# Fitting a helical minibinder to ribosomal protein S9

The site on bacterial 30S ribosomal protein S9 poses a mixed chemical problem. Its strands display tyrosine, valine and threonine among long, positively charged arginines, with more basic residues on the adjoining helices and loop. A partner has to cover the nonpolar surface without leaving those charges cut off from water and unpaired. All structures and outcomes here are computed predictions, not measurements.

Target sequence: MAKTKKIDYLYGVGRRKTSQARVRVYHGKGENTVNGKPTNKYFEGDVQTKALAKPFGATETSDKYYYSGRVTGGGKEGQLSALVLALSRALLKIAPEKNRVVLRKLKLLTRDSRVRQRRMVGMGGKSRRKRQSPKR

Starting minibinder, 69 residues: SEEQRRELRRLNRKFLTLEEDFEATYRFYREYVREGAPKEEIEKDIRDMEYFIDNMEEVIREIREVLAQ

Modelled complex:
């Protein structure tokens, strides 16, 4: 029985060093939040505000969507980068062919997220971080 | 046929995207459980995982149909 469930938002994830971000981008107007706080209270500053606005500006969606984000790990700088990538990936889904071009020109889509989710998984137990060469 | 090869490449890319999204959702789900996050947030992650799994199953069915042509 194939039930295709639907979600009402665009999903995106991003990573930077040890920081991770997940975002749900909703159509309509609403407050942008990170970790349950308004985004401007979590990331305070003009540079941070401009960085977070870039994906929306590039895809021409600034007044059409809002988001709820979660960030974890690392410091605020890495979390910011991860969130920007997550937003870019979520907004890419609106028009993949067009948005990929514009988001890449602004270097808002990186390809290093293919790092095996875990070269570290292979190094746990008897296989923790001792293994030097990632396989894959 | 080239048409089949093109369609398989499209389906394979779609599957990898769904798999990546599922893996990320599972990681955040586990962190939420560990942190004692609100049930609403955990339930959203569960629904996201179900959505990704259902869509991955659909892609596999489509792959089978293309190979049967």
């Amino acid at each position: 029985m194939a039930k295709t469930k639907k979600i009402d938002y665009l999903y995106g994830v991003g990573r930077r060093k040890t920081s991770q971000a997940r975002v749900r981008v909703y159509h309509g107007k609403g407050e942008n939040t990170v970790n349950g706080k308004p985004t401007n209270k979590y990331f305070e500053g003009d540079v941070q505000t401009k960085a977070l606005a870039k994906p929306f500006g590039a895809t021409e969606t600034s007044d059409k969507y809002y988001y709820s984000g979660r960030v974890t790990g690392g410091g605020k700088e890495g979390q910011l980068s991860a969130l920007v990538l997550a937003l870019s990936r979520a907004l890419l889904k609106i028009a993949p062919e067009k948005n990929r071009v514009v988001l890449r020109k602004l270097k808002l889509l990186t390809r290093d997220s293919r790092v095996r989710q875990r070269r570290m998984v292979g190094m746990g137990g008897k296989s923790r971080r001792k293994r030097q060469s990632p396989k894959r | 046929s080239e048409e089949q090869r093109r369609e398989l490449r499209r389906l394979n890319r779609k599957f990898l995207t769904l798999e990546e999204d599922f893996e990320a959702t599972y990681r955040f789900y586990r962190e939420y459980v560990r942190e004692g996050a609100p049930k609403e947030e955990i339930e959203k992650d569960i629904r996201d995982m179900e959505y990704f799994i259902d869509n991955m199953e659909e892609v596999i069915r489509e792959i089978r149909e293309v190979l049967a042509q």

At the start, the binder's first helix lies across target Tyr11, Val13 and Arg70, while its second helix meets target Ile7, Tyr9 and Arg24.

## K44W

Carrying K44W, the modelled complex appears less stable than the starting one. Binder Lys44, on the second helix, rests against target Arg24 despite their like charges. Tryptophan removes that repulsion, yet the mutant has no reliable placement on the target. The large indole may be hard to accommodate. The starting design stays.

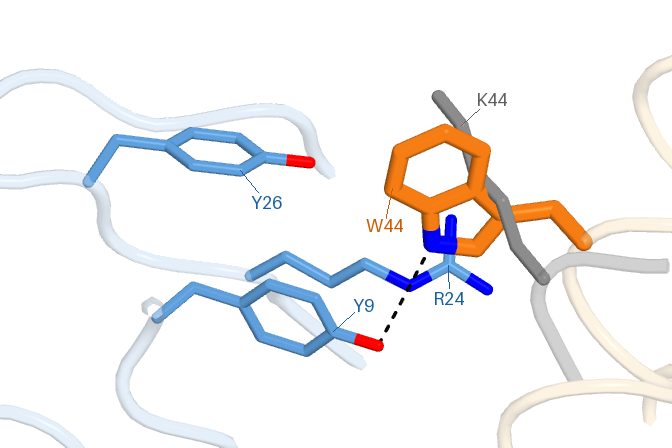
K44W beside target Tyr9, Arg24 and Tyr26, with the old side chain gray, the new one orange and target residues blue. Throughout, dashed lines are the polar contacts of just the one model drawn; only those that persist from model to model count as bonds in the text.

## A24S + E35Q + D48S

With A24S + E35Q + D48S, the complex is expected to be less stable. Binder Ala24 touches target Val13, Glu35 pairs with target Arg70, and Asp48 engages target Tyr9 and Arg24. No clear binding geometry emerges for the mutant. Removing acids that face arginines is a plausible cost, though the swaps cannot be separated. None is kept.

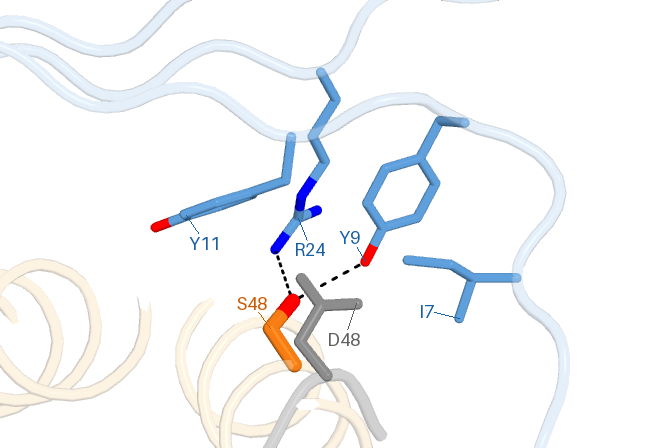
D48S with target Ile7, Tyr9, Tyr11 and Arg24.

## K44F + D48E + Y51S

The K44F + D48E + Y51S mutation boosts predicted affinity. Binder Phe44 lies against target Ile7, Tyr9 and Arg24, without lysine's repelling charge. The longer Glu48 keeps the hydrogen bond to target Tyr9 and reaches Tyr11, though it lacks the old salt bridge to Arg24. Ser51 gives up tyrosine's contact with target Ile7.

The binder also shifts, and its Asp21 takes over from Glu20 as the partner of target Arg89. Better coverage of the target's tyrosines and relief of repulsion may both contribute. All three swaps enter the best design so far.

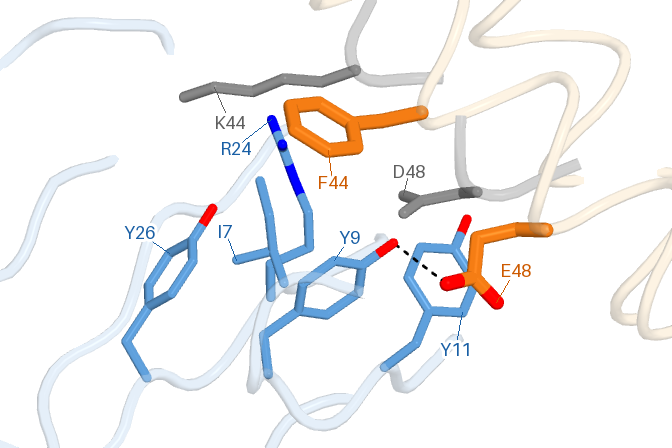
D48E and K44F with target Ile7, Tyr9, Tyr11 and Arg24.

## D21N

D21N makes predicted binding much weaker. Binder Asp21, on the first helix, touches target Val13 and forms a salt bridge with Arg89. Asparagine has nearly the same shape but no charge, and the mutant cannot be placed with confidence. This suggests that the present arrangement leans on that ion pair. The best design so far is unchanged.

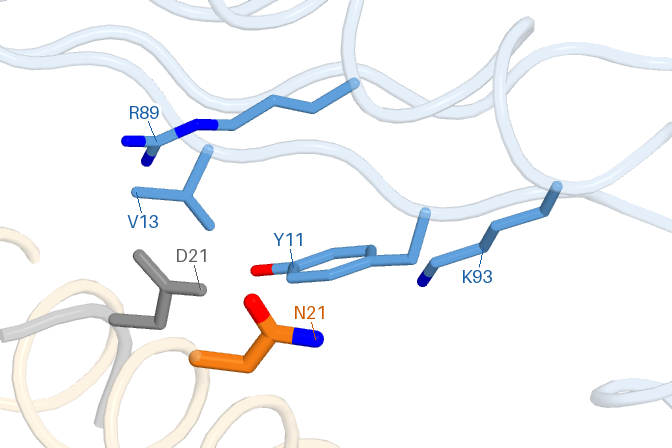
D21N with target Tyr11, Val13, Arg89 and Lys93.

## D21N + T25S + R27Y

The D21N + T25S + R27Y variant gains predicted affinity. The binder moves again: Asn21 settles against target Tyr11, and Ser25 makes a backbone hydrogen bond with that same tyrosine, which Thr25 also contacted. Tyr27 leans on target Thr72, replacing an arginine that sat close to target Arg15.

Binder Glu20 recovers target Arg89, and binder Asp45 pairs with target Arg24. With Arg89 served by another acid, the charge at position 21 may be dispensable, which would explain why a swap that is harmful alone is acceptable in this company. All three are carried forward.

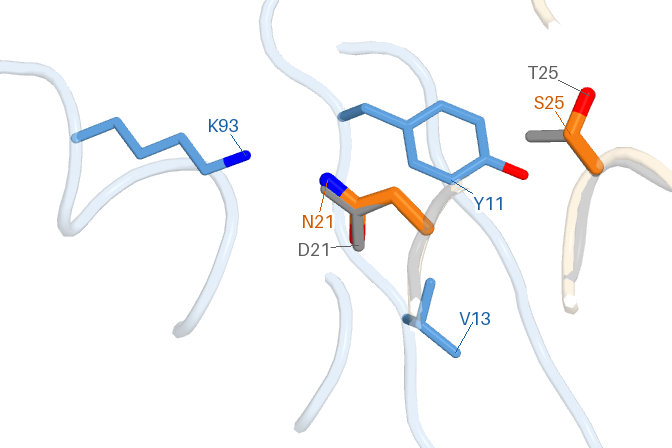
D21N and T25S near target Tyr11, Val13 and Lys93, with the old binder laid onto the new pose.

## D45P + E48M + S51F

Carrying D45P + E48M + S51F, the modelled complex appears far less stable than the best design so far. Binder Asp45 and Glu48 both pair with target Arg24, while Ser51 only grazes the target's N-terminal loop. The mutant finds no settled position. It loses both acids, and proline probably disturbs the second helix as well. The swaps are dropped.

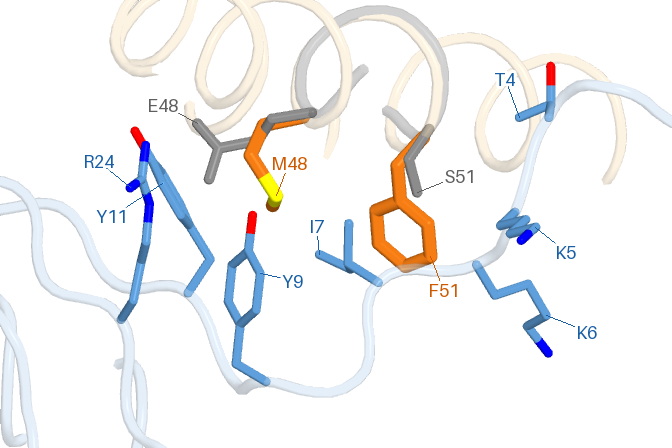
E48M and S51F laid onto the earlier pose, with target Lys5, Ile7, Tyr9, Tyr11 and Arg24.

## S25V + F28S + S51I

If the binder acquires S25V + F28S + S51I, the complex is expected to be much less stable. Binder Phe28 spans target Gln20, Ala21, Arg22, Arg70 and Thr72, a patch that serine is too small to cover. The other swaps put branched side chains near target Tyr11 and the N-terminal loop. Without a dependable mutant structure, loss of the ring is only a likely cause. Nothing is retained.

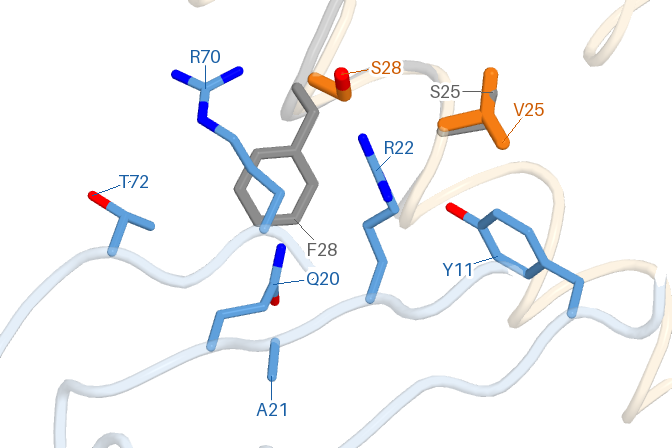
F28S and S25V laid onto the earlier pose, with target Tyr11, Gln20, Arg22, Arg70 and Thr72.

## S25V + Y32M + E50R

The S25V + Y32M + E50R mutation severely compromises predicted affinity. Methionine cannot reproduce the hydrogen bond from binder Tyr32 to target Arg70, and valine may crowd the spot where binder Ser25 meets target Tyr11. Binder Glu50 hardly reaches target Thr4, but arginine there adds positive charge near a lysine-rich loop. The mutant's placement is uncertain, so these remain possibilities, and it is set aside.

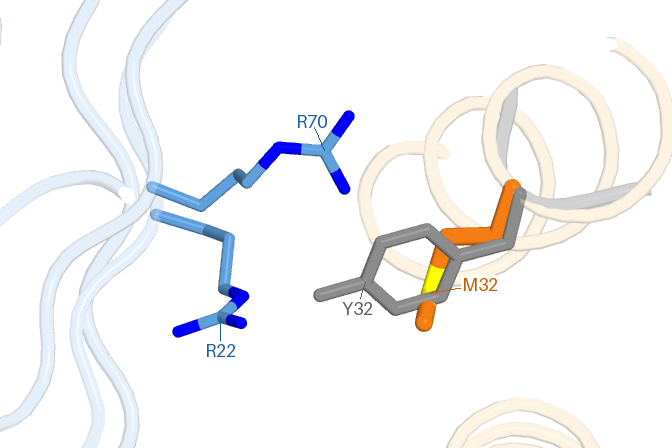
Y32M laid onto the earlier pose, with target Arg22 and Arg70.

## F28Y + D45G + F52Y

F28Y + D45G + F52Y makes computed binding far weaker. Binder Phe28 covers the patch around target Arg22, and Phe52 lies on target Ile7 and Tyr11. Each gains a hydroxyl that may be costly to bury. Glycine removes the binder's Asp45 salt bridge to target Arg24 and may loosen the helix. No trustworthy geometry distinguishes these effects, and the swaps are discarded.

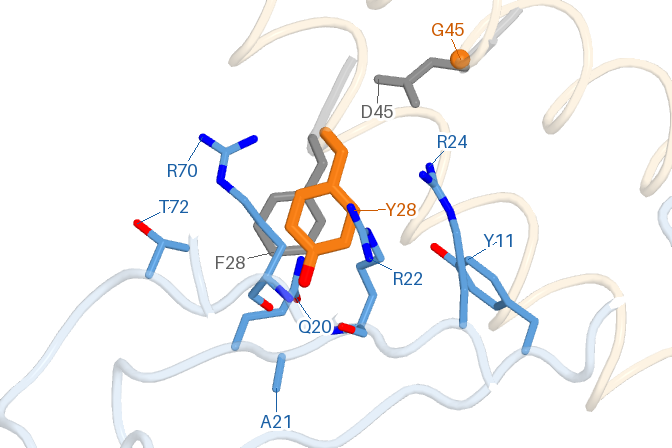
F28Y and D45G laid onto the earlier pose, with target Gln20, Arg22, Arg24, Arg70 and Thr72.

## Y32D

The Y32D variant gains predicted affinity. Binder Tyr32 lies against target Arg70 and hydrogen-bonds to it, whereas Asp32 forms a salt bridge with it. On the other helix, binder Ser51 picks up a hydrogen bond to the backbone of target Lys5. This swap is isolated, so the gain belongs to it, probably because a carboxylate complements the arginine better than a neutral ring. Asp32 joins the best design so far.

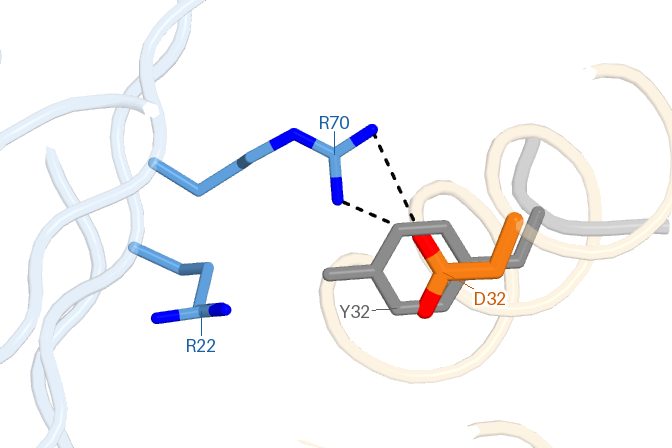
Y32D with target Arg22 and Arg70.

## E20Y + N21L + D32W

Carrying E20Y + N21L + D32W, the modelled complex appears much less stable. Binder Glu20 and Asp32 pair with target Arg89 and Arg70 respectively, and Asn21 touches target Tyr11. The mutant has no well-defined binding mode. Its added hydrophobic bulk seems a poor substitute for the lost charge pairing, and it is not kept.

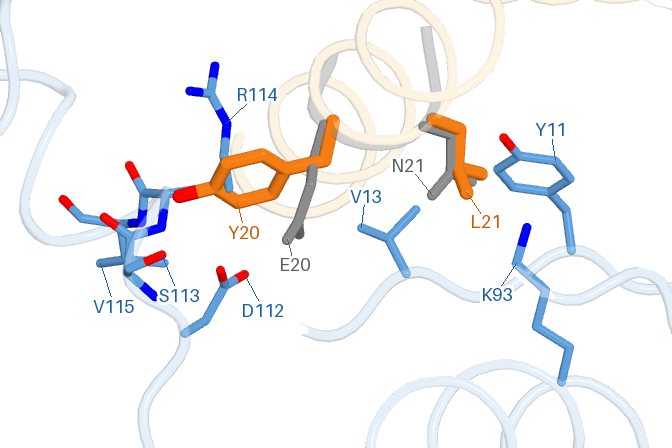
E20Y and N21L laid onto the earlier pose, with target Tyr11, Val13, Lys93 and Arg114.

## R13Q + E23Q + R61L

With R13Q + E23Q + R61L, the complex is expected to be about as stable as before. Binder Arg13 sits near the like charge of target Arg100, Glu23 only brushes target Arg15 and Arg114, and Arg61 has no lasting contact. None of the replacements engages the target steadily. Binder Glu58 gains a salt bridge to target Lys6, while Ser51 loses its bond to target Lys5. These peripheral changes may be small or may cancel, and the swaps are not adopted.

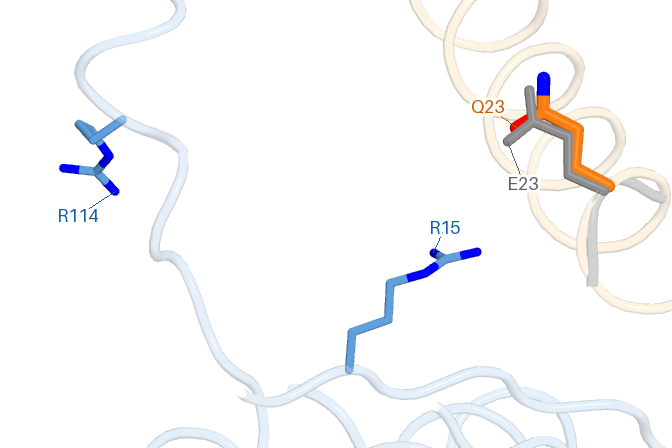
E23Q with target Arg15 and Arg114.

## A24D + Y27E + D32L

The A24D + Y27E + D32L mutation compromises predicted affinity. In a shifted complex, binder Asp24 still touches target Val13 and adds salt bridges to Arg89 and Arg114. However, Glu27 loses tyrosine's contact with target Thr72, Leu32 moves onto that threonine, and target Arg70 loses its pairing with binder positions 32 and 35. New ion pairs apparently do not repay what is given up. The best design so far stands.

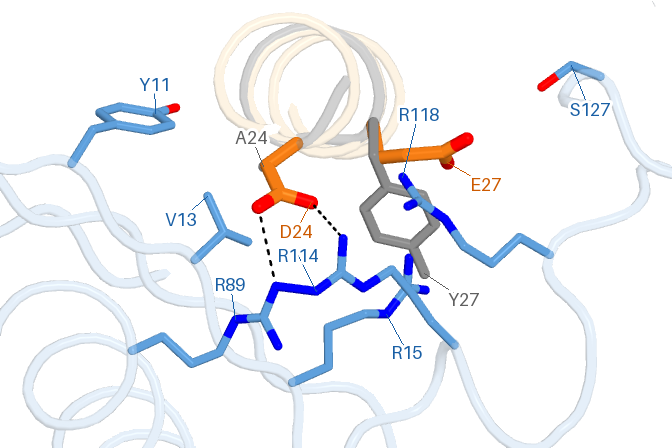
A24D and Y27E near target Val13, Arg15, Arg89, Arg114 and Ser127, with the old binder laid onto the new pose.

## F28A

F28A makes predicted binding much weaker. Binder Phe28 rests on target Gln20, Arg22, Arg70 and Thr72, polar residues whose carbon portions can still form a bed for a ring. Alanine leaves only a methyl group, and the mutant has no convincing placement. This single swap points to the ring as an anchor, and Phe28 stays.

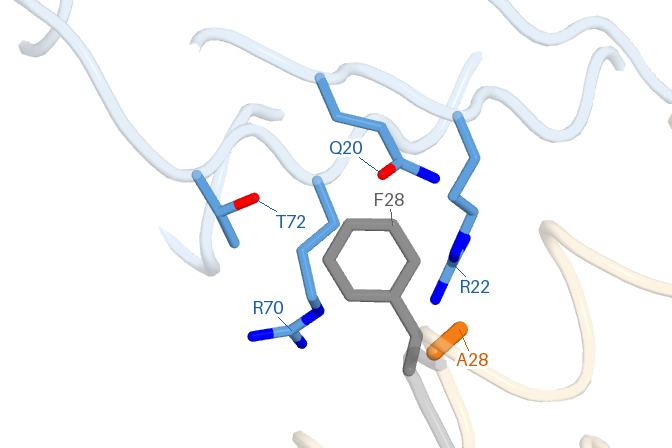
F28A with target Gln20, Arg22, Arg70 and Thr72.

## A24K + Y27W + E57Y

The A24K + Y27W + E57Y variant loses a great deal of predicted affinity. Binder Ala24 fits against target Val13 and Tyr27 against target Thr72, while Glu57 has no steady partner. Lysine brings length and positive charge to a basic surface, and tryptophan needs more room than tyrosine. Either could matter, but the mutant's geometry is unresolved. It is dropped.

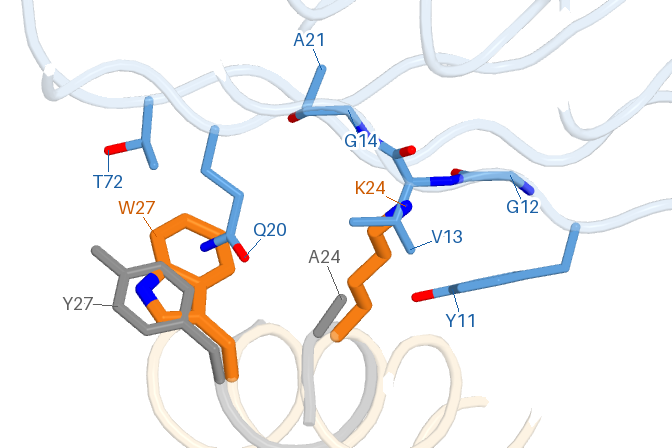
Y27W and A24K laid onto the earlier pose, with target Tyr11, Val13, Gln20 and Thr72.

## E19R

Carrying E19R, the modelled complex appears about as stable as the best design so far. Neither glutamate nor arginine at this position on the binder's first helix makes a persistent target contact, which probably explains why even a charge reversal is tolerated. Glu19 is retained.

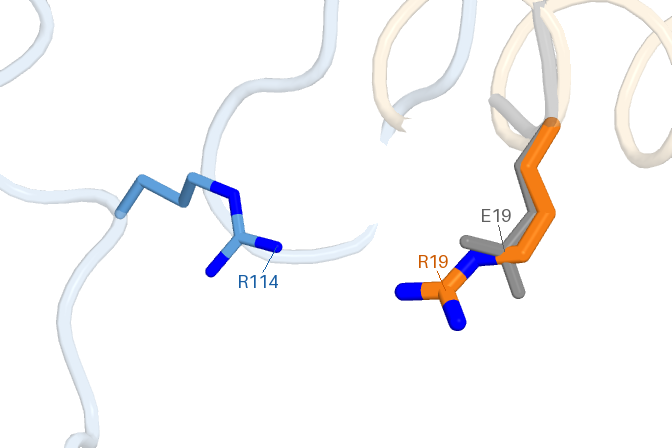
E19R with target Arg114.

## Y27E + F28M + F52L

If the binder acquires Y27E + F28M + F52L, the complex is expected to be far less stable. The binder loses the rings that meet target Thr72, the patch around Arg22, and Ile7 with Tyr11. No reliable arrangement replaces these contacts. Methionine and leucine are still hydrophobic, so ring shape may matter, although the new glutamate confounds that reading. None is carried forward.

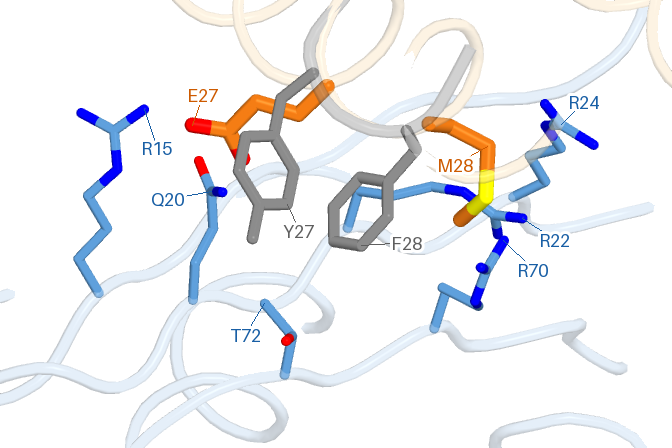
F28M and Y27E laid onto the earlier pose, with target Arg15, Gln20, Arg22, Arg70 and Thr72.

## A24E

The A24E mutation sharply compromises predicted affinity. Binder Ala24 sets its methyl group against target Val13, and with glutamate there the binder's position becomes uncertain. The target's positive charge does not make an acid welcome everywhere. Together with the mutants containing serine, aspartate or lysine here, this suggests a preference for a small, nonpolar side chain. Ala24 stays.

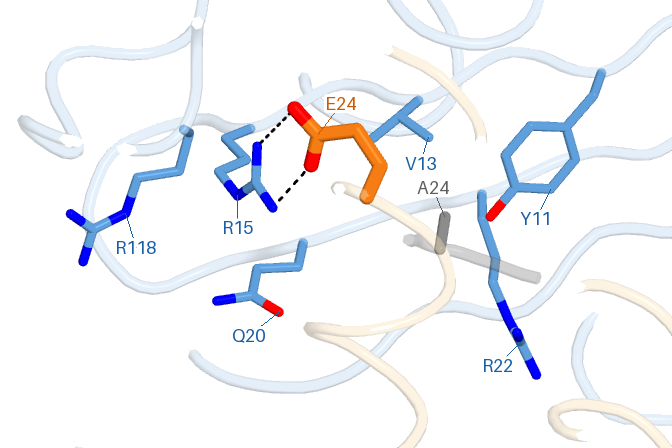
A24E with target Tyr11, Val13, Arg15, Gln20 and Arg22.

## F52L

F52L makes computed binding far weaker. Binder Phe52, on the second helix, contacts both target Ile7 and Tyr11, and the leucine mutant has no dependable fit. Hydrophobicity alone seems insufficient, perhaps because leucine lacks the reach and flat face to cover both residues. Phe52 is kept.

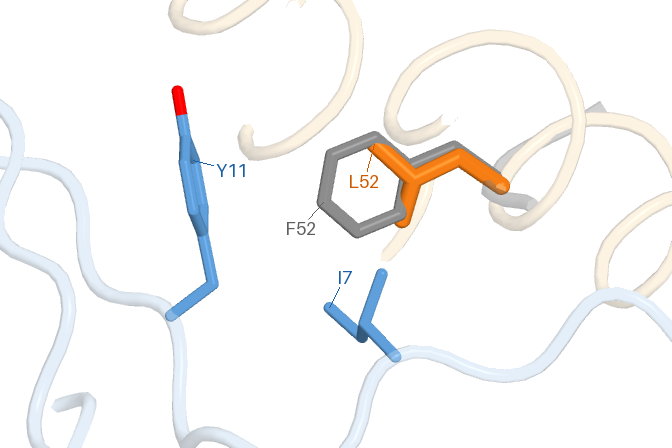
F52L laid onto the earlier pose, with target Ile7 and Tyr11.

## The resulting design and what the target favors

The best design overall is the one reached with Y32D. It carries D21N + T25S + R27Y + Y32D + K44F + D48E + Y51S, has a confidently modelled interface, and is predicted to bind far better than the starting design.

Final sequence: SEEQRRELRRLNRKFLTLEENFEASYYFYREDVREGAPKEEIEFDIREMESFIDNMEEVIREIREVLAQ

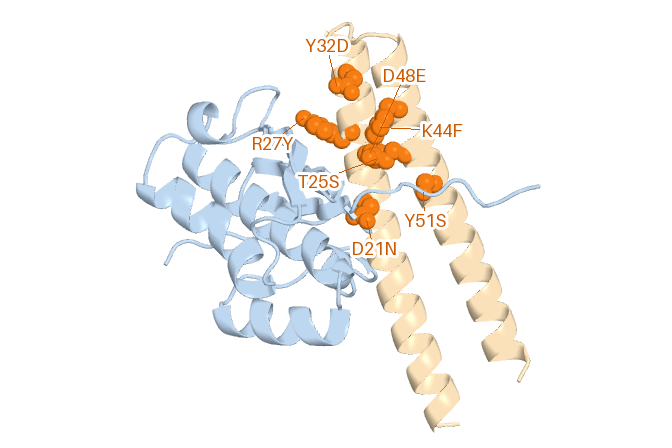
The whole final complex, with the target pale blue, the binder pale orange and side chains that differ from the start as orange spheres.

The predictions favor a phenylalanine anchor on each binder helix: Phe28 on the patch formed by target Gln20, Arg22, Arg70 and Thr72, and Phe52 on target Ile7 and Tyr11. They also favor a small alanine at position 24 against target Val13, and aspartate over tyrosine at position 32 facing target Arg70. Single swaps support each of these choices.

Around that core, the favored design places acids directly opposite arginines: binder Glu20 at target Arg89, Glu35 at target Arg70, and Asp45 and Glu48 at target Arg24. Aromatic residues at binder positions 27 and 44 replace positive charges that faced like charges. Compact polar residues at 21 and 25 meet target Tyr11, and serine at 51 meets the target's N-terminal loop. Support for these comes from contacts and combined swaps, so their individual worth is less certain, and Asn21 is favored only alongside its companion swaps.

The predictions argue against shrinking either anchor, putting a long or charged residue at position 24, using tryptophan at 44, or stripping the target's arginines of their acidic partners. Proline and glycine at 45 appear only in strongly disfavored combinations. Binder positions 13, 19, 23 and 61 tolerate the swaps tried, but offer no predicted gain from them.